Student: What is the target, and where does the binder sit?

Tutor: It is a short chain dehydrogenase family protein from Actinomycetota, possibly just one domain. The site combines an exposed strand, a largely hydrophobic helical surface and nearby loops. The structures and outcomes are all computed, so experiments might tell a different story.

Student: Here is the target: MELAQKRVLITGASRGIGEALAHAFAGAGATVALVARTEGLLRTLAVELGGSAHIADLSDPGQVATLIDRVEDEVGPIDVLVNNAGIDNSTGALLTRPTTICEK

And here is the starting minibinder: MRELVLRRAEEFDLPAEEEEDSVIIFVRRENGRLRMYVDLSDPSRITVDVIPGGGEVILRVELRGMSPEDAINAAIILLKQIQ

Structure prediction before any mutation:
């Protein structure tokens, strides 16, 4: 498997591109750690893929600040970090460049 | 690593542009176009940004401490999903 022994953390994993990437990385042999705000579909997806589910509200800076450490404490080092949910202008450490800060 | 990224873009018939420490892959979709910006300046931490035309980064992936083959495999997975 192309990504055997690799662990992928995916934010916004319960829908859209995040969910699609969860399936694709798991299909490549990676172990997925799935992050979303709500539990329902996330737990179902985690069971399906043999991964883990981690509930976090990434609009809360406190939860963003501790997310990676919390997940790594539970499941081990993260090799691939997919920042999907933080794009909605979260102030978290996972992503990124808010438009007003990243002037070019 | 740059050559491998360029070769993969060519295999998908996607235009690519080289910069000093990055490769930009241009992806056309039914509902718009995207750029996949592969930053190769730090081989121990490769980042891939997906940017819609006229927009901000909508997806950022960090590849941490991976072999070139593993990093390319991860990038291909991204490319297949955004195509």
């Amino acid at each position: 498997m192309e990504l055997a022994q690799k662990r992928v953390l995916i934010t916004g994993a319960s829908r859209g591109i995040g969910e699609a990437l969860a399936h694709a990385f798991a299909g490549a042999g990676a172990t997925v750690a799935l992050v979303a705000r709500t539990e329902g579909l996330l737990r179902t997806l985690a069971v399906e893929l043999g991964g883990s589910a981690h509930i976090a509200d990434l609009s809360d800076p406190g939860q963003v600040a501790t997310l990676i450490d919390r997940v790594e404490d539970e499941v081990g080092p993260i090799d691939v970090l997919v920042n999907n949910a933080g794009i909605d202008n979260s102030t978290g450490a996972l992503l990124t460049r808010p438009t007003t800060i990243c002037e070019k | 690593m740059r050559e491998l990224v360029l070769r993969r873009a060519e295999e998908f018939d996607l235009p690519a542009e080289e910069e000093e420490d990055s490769v930009i892959i241009f992806v056309r979709r039914e509902n718009g176009r995207l750029r996949m910006y592969v930053d190769l300046s730090d081989p121990s931490r490769i980042t891939v940004d997906v940017i819609p035309g006229g927009g901000e980064v909508i997806l950022r992936v960090e590849l941490r401490g991976m072999s070139p083959e593993d990093a390319i495999n991860a990038a291909i997975i991204l490319l297949k999903q955004i195509q």

How do they meet?

Tutor: The binder's fifth strand and following loop pair with the target backbone, R60 with N83, E62 with L81 and R64 with D79. Its second helix covers target L3, A20, L21, A24 and F25, while binder D70 forms a salt bridge with target K6. Each design makes swaps in the reference, the best binder so far, and is compared with it.

Student: Is I58Q harmful or helpful to the complex?

Tutor: Neither; it is predicted to be roughly neutral. This strand isoleucine only grazes target N83, N84 and I87, and glutamine grazes N84, so there is probably little to lose. The start remains the reference.

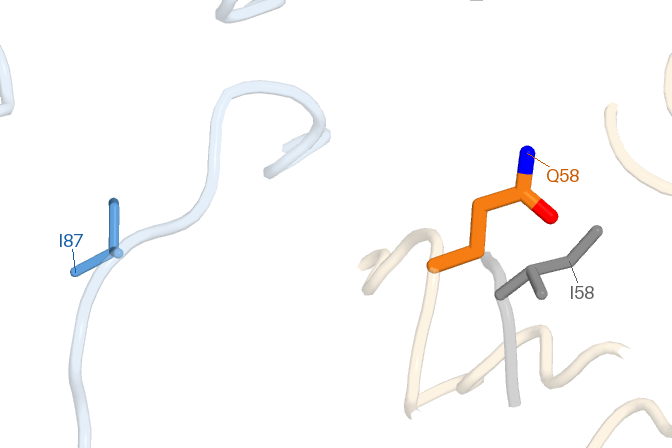
I58Q near target I87, with the old side chain gray, the new one orange and target residues blue. In every panel, a dashed line is a polar contact in that particular model; the discussion ignores those that don't recur across predictions.

Student: Should I expect R60N, D70E and A74V to boost binding?

Tutor: No, expect no change. N60 removes a positive charge near target R97 and adds a hydrogen bond to N83. E70 keeps the salt bridge, and helix residue V74 reaches target F25 and V80 as well as L3. The extra contacts bring no net gain, so the reference stands.

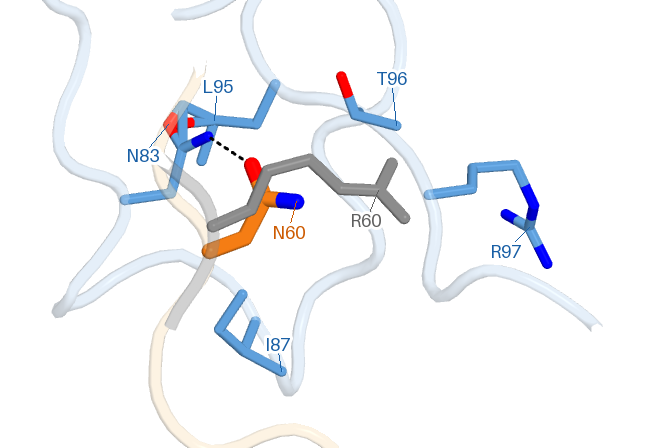
R60N with target N83, T96 and R97.

Student: Sort D49G, E56M and L59I: stronger binder, weaker binder or no change?

Tutor: Much weaker, by prediction, with no reliable placement on the target. Before, D49 brushes target R97, E56 has no lasting contact, and L59 rests against target L21 and N84. Glycine might destabilize the fourth strand, but the three effects cannot be separated.

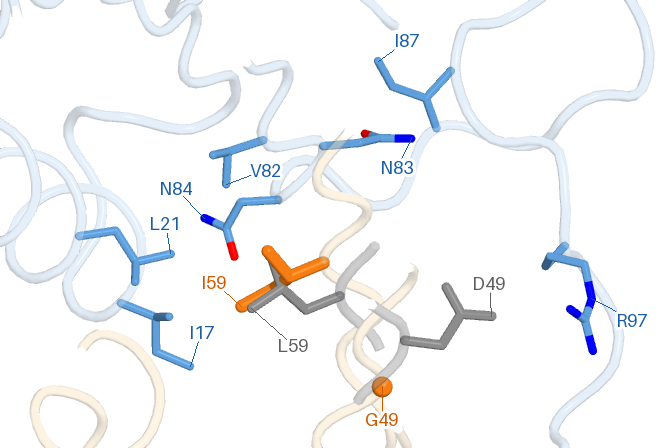
L59I and D49G with target L21, N84 and R97.

Student: Does the L78V variant bind more tightly than the reference?

Tutor: Yes, more tightly in the model. The helix leucine lies against target L21, whereas valine lightly touches both L21 and F25. Binder E62 also gains a hydrogen bond to target T96. Perhaps the smaller hydrophobic side chain lets the binder settle better. This becomes the reference.

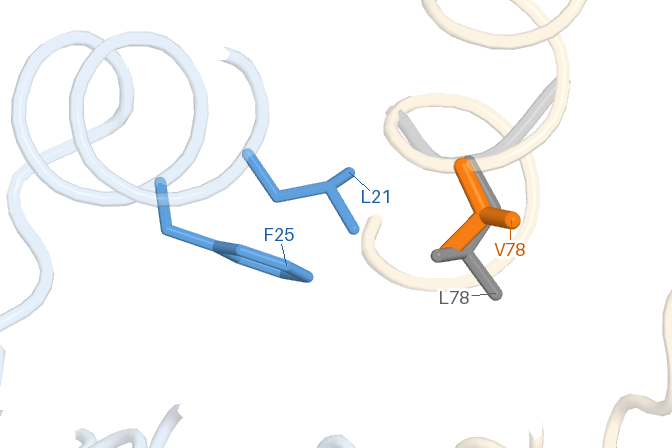
L78V with target L21 and F25.

Student: Any binding penalty from R45Q?

Tutor: None predicted, and no bonus either. The loop arginine leans on target T99, while glutamine just reaches P98. This peripheral contact seems dispensable, and R45 stays.

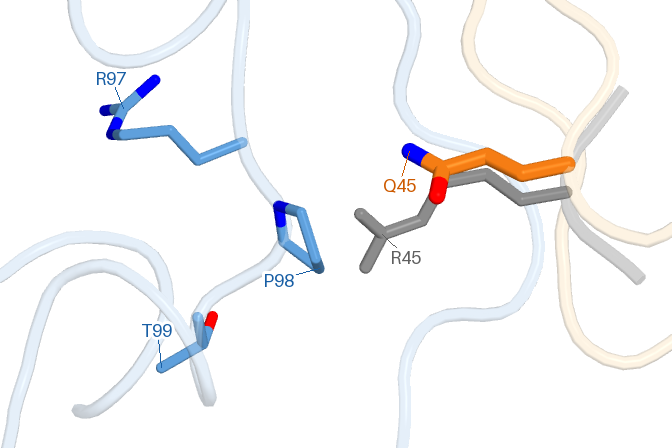
R45Q with target R97, P98 and T99.

Student: Does E62R hurt or help?

Tutor: Neither, in the prediction. The hydrogen bond to target T96 goes, but the backbone pairing with target L81 survives. That pairing apparently matters more than the side chain's charge. E62 stays.

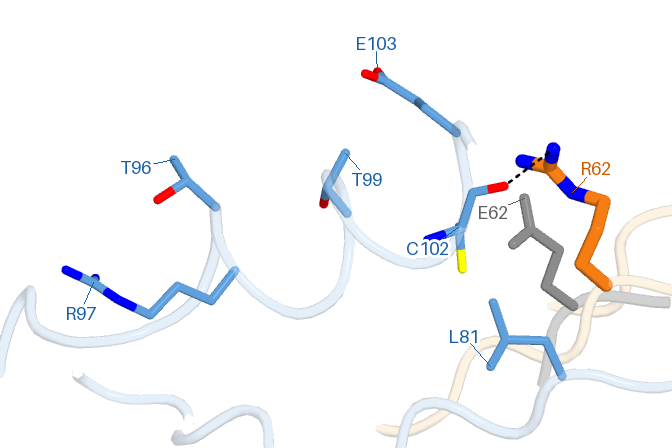
E62R with target L81, T96 and R97.

Student: Is a boost likely from V57I?

Tutor: No, expect no change. Both residues rest against target I87 from a binder loop, and the extra carbon finds no new partner. V57 stays.

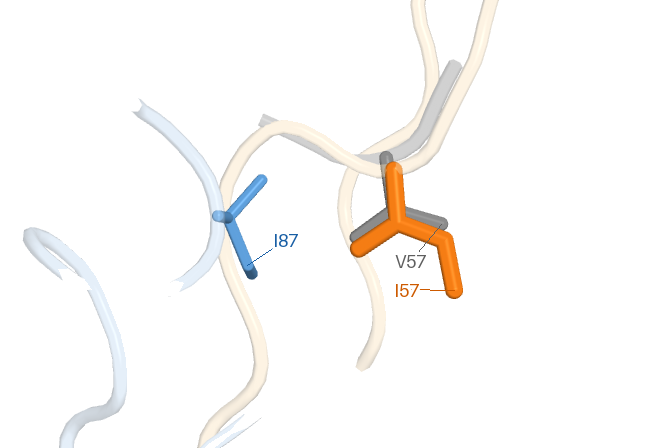
V57I beside target I87.

Student: Which bin for E20F: stronger, weaker or unchanged?

Tutor: Far weaker, as modelled, and the binder has no dependable pose. E20 is a loop residue without a stable target contact, so the contacts don't explain this. Trading a charge for an aromatic ring might disturb the binder itself.

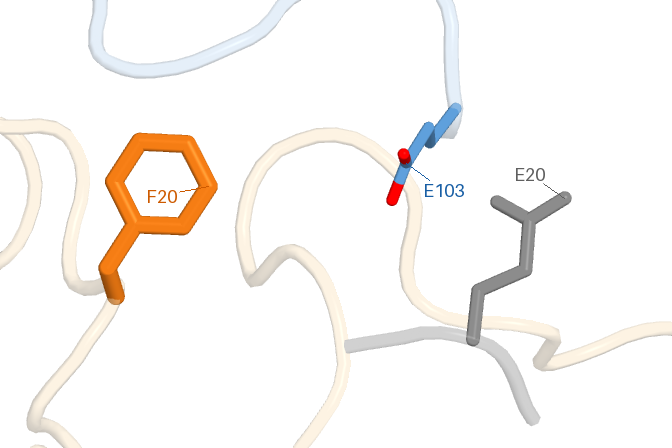
E20F near target E103, with the variant laid onto the earlier design's pose.

Student: Does V57P bind more tightly than the reference?

Tutor: No, it is predicted to bind about as tightly. Proline only skims target I87, and binder E62 loses its bond to target T96, again suggesting that bond is optional. The reference stands.

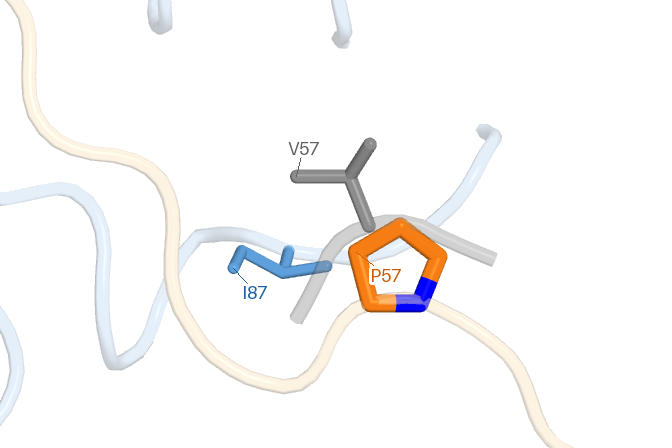
V57P beside target I87.

Student: Is there a penalty for I82E?

Tutor: Yes, a predicted penalty. Near the binder's helix end, isoleucine grazes target I17. Glutamate makes fuller contact, but puts a charge against a hydrophobic side chain, which is plausibly costly. Binder V57 also leaves target I87. We keep I82.

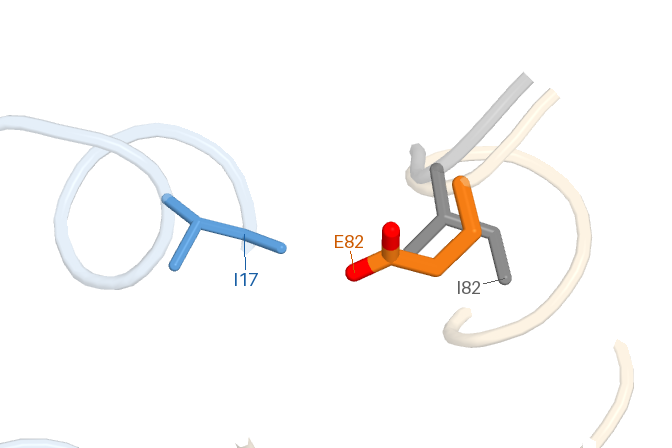
I82E beside target I17.

Student: Are E20Y, D39R and M66Y together harmful or helpful?

Tutor: Very harmful, the model says. Positions 20 and 39 have no lasting target contact before or after, while Y66 loses methionine's hold on target K6 and V80. The pose shifts: binder A74 moves from target L3 to F25, I77 reaches A28, and the contacts with target I87 and T96 vanish. An aromatic at 20 is suspect again, but is not isolated here.

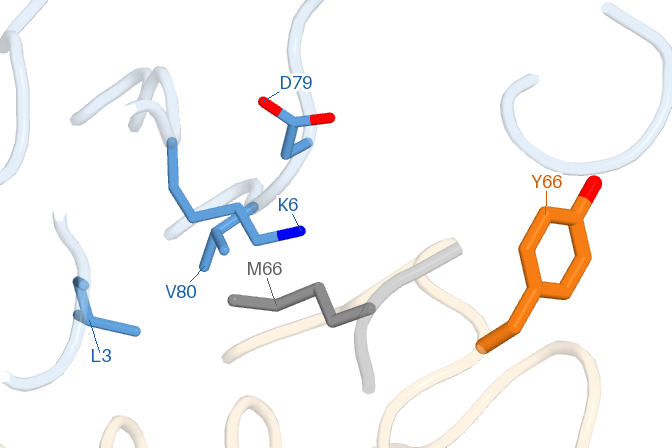
M66Y with target L3, K6, D79 and V80.

Student: Should I expect a boost from R60N, D70E and I76F?

Tutor: Yes, a boost is predicted. N60 adds its hydrogen bond to target N83, and E70 keeps the K6 salt bridge. Helix position 76 has no consistent target contact either way. Binder G65 gains a backbone bond to K6, V78 sits more firmly on target L21, and M66 moves from target V80 to D79. The first two swaps were neutral alongside A74V in an earlier background, so no single swap earns the credit. All three enter the new reference.

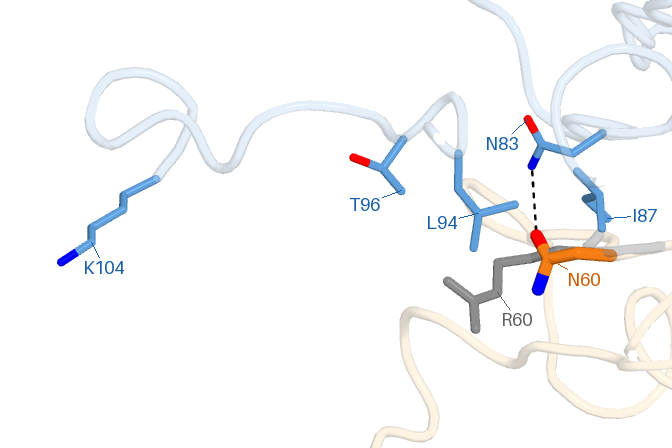
R60N with target N83, I87 and T96.

Student: Stronger, weaker or no change for A71S?

Tutor: No predicted change. Neither helix residue engages the target. Binder M66 regains target V80, while the G65 bond and V78's packing against target L21 drop out, so these details seem able to vary. A71 stays.

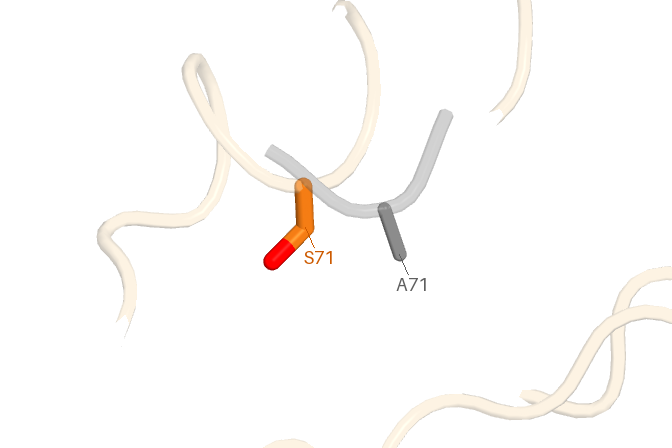
A71S, with no target residue close enough to draw.

Student: Does the variant with N60D, R64E and E70D bind more tightly?

Tutor: No, far less tightly by prediction. The strand pairing slips: D60 bonds with target L81 and the R97 backbone instead of N83. E64 loses arginine's backbone pairing with target D79, and D70 merely brushes E2, L3 and K6. Repulsion between E64 and D79 could contribute, though the swaps are not separated. Aspartate at 70 did form the salt bridge in the start.

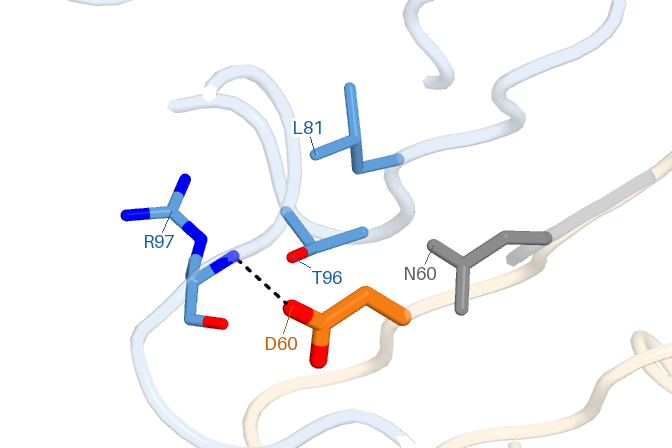
N60D with target L81, T96 and R97, with the old binder laid onto the new pose.

Student: Any penalty from L40V, L59I and M66L?

Tutor: None computed, and no bonus. Position 40 stays off the interface. I59 trades leucine's packing against target L21 and N84 for several light touches. L66 meets target K6 instead of D79, and binder G65 loses its bond. So L59I can be tolerated, which hints that its companions caused the earlier collapse. The reference stands.

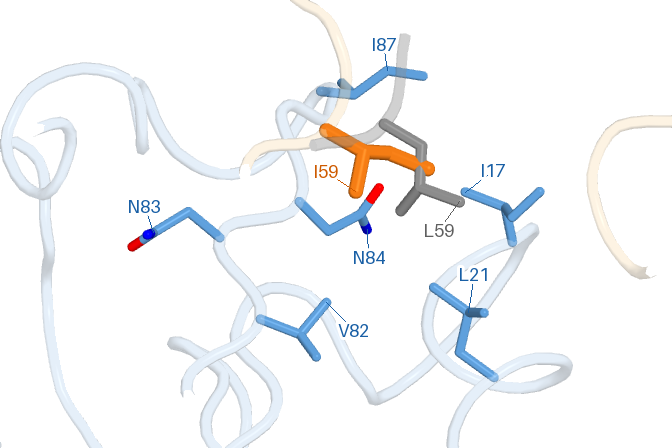
L59I with target I17, L21, V82 and N84.

Student: Do V61I, L63F and Q81L harm or help?

Tutor: They come out roughly neutral in the model. The enlarged strand residues keep their partners, target V82 for I61 and V80 for F63. Binder position 81 shifts from target L21 and A24 to I17, A20 and L21, while binder I77 leaves A24 and R64 leaves R97. Extra hydrophobic bulk seems to fit without paying off, so none is kept.

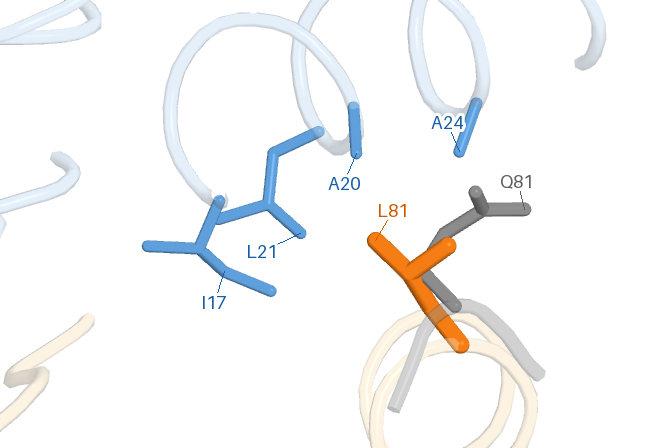
Q81L with target I17, A20, L21 and A24.

Student: Is N60L likely to boost binding?

Tutor: No, expect a steep decline. The backbone pairing with target N83 persists, but leucine cannot make asparagine's side-chain hydrogen bond. Arginine served here without that bond, so the broader inference is that this spot prefers a polar side chain to a greasy one.

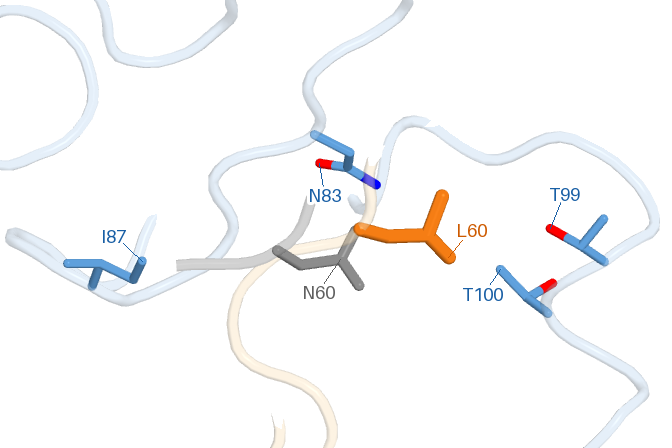
N60L with target N83, I87 and T99.

Student: Which bin does G65R fall into?

Tutor: No change, as predicted. The loop keeps its backbone bond to target K6 and adds a salt bridge to D79, while binder R64 moves off target R97. Exposed salt bridges often yield little because water competes for the charges. G65 stays.

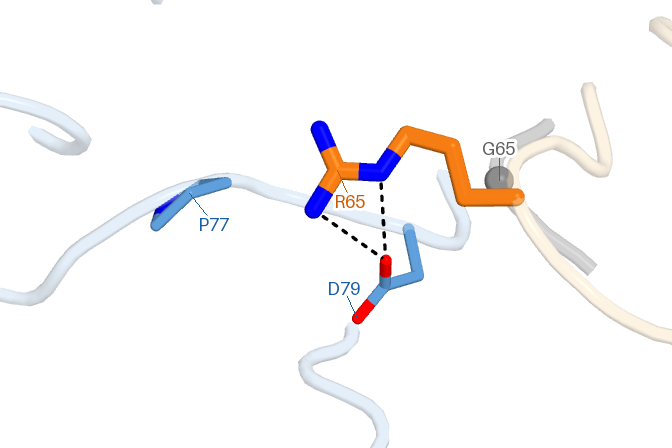
G65R with target P77 and D79.

Student: Does A74R bind more tightly than the reference?

Tutor: No, it is modelled to bind much less tightly. Arginine keeps alanine's contact with target L3 and bonds to the E2 backbone. However, binder E70 loses its K6 salt bridge, and V78 loses target L21 and F25. A long, charged side chain probably pries the helix away where alanine or valine fits.

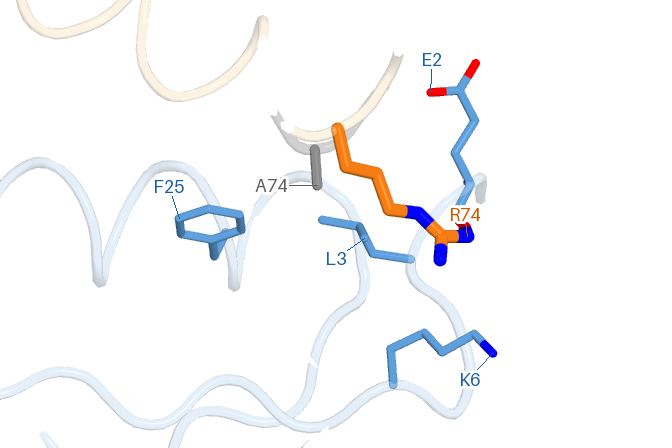
A74R with target E2, L3, K6 and F25.

Student: Which design is best overall?

Tutor: The one carrying L78V, R60N, D70E and I76F. It is predicted to bind better than the start, with a confidently modelled interface.

Its sequence is: MRELVLRRAEEFDLPAEEEEDSVIIFVRRENGRLRMYVDLSDPSRITVDVIPGGGEVILNVELRGMSPEEAINAAFIVLKQIQ

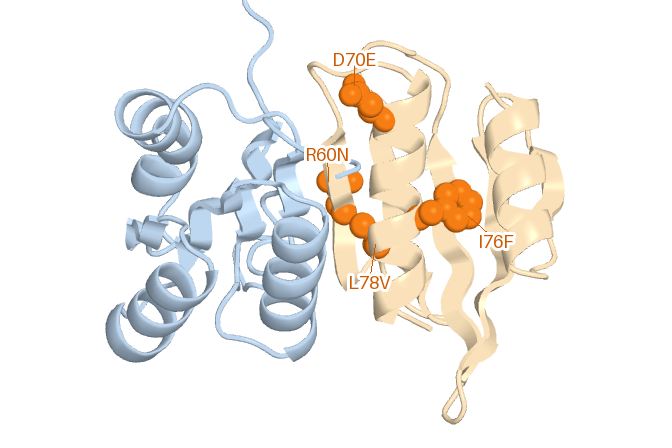
The final complex, with the target pale blue, the binder pale orange and side chains that differ from the start as orange spheres.

Student: So what does this target want from a binder?

Tutor: The predictions favor backbone pairing from binder positions 60, 62 and 64 to target N83, L81 and D79, with a polar residue such as asparagine at 60. Hydrophobic side chains at 59, 61 and 63 cover target L21, V82 and V80. On the helix, they favor an acid at 70 for target K6, a small nonpolar residue at 74 for L3, and valine over leucine at 78, with I77 and Q81 completing the cover of L21, A24 and F25.

They disfavor leucine at 60, arginine at 74, glutamate at 82 and an aromatic at 20, as well as acids at 60 and 64 combined with aspartate at 70. Extra contacts alone bring no reliable predicted gain; keeping the strand paired and the helix seated appears to matter more.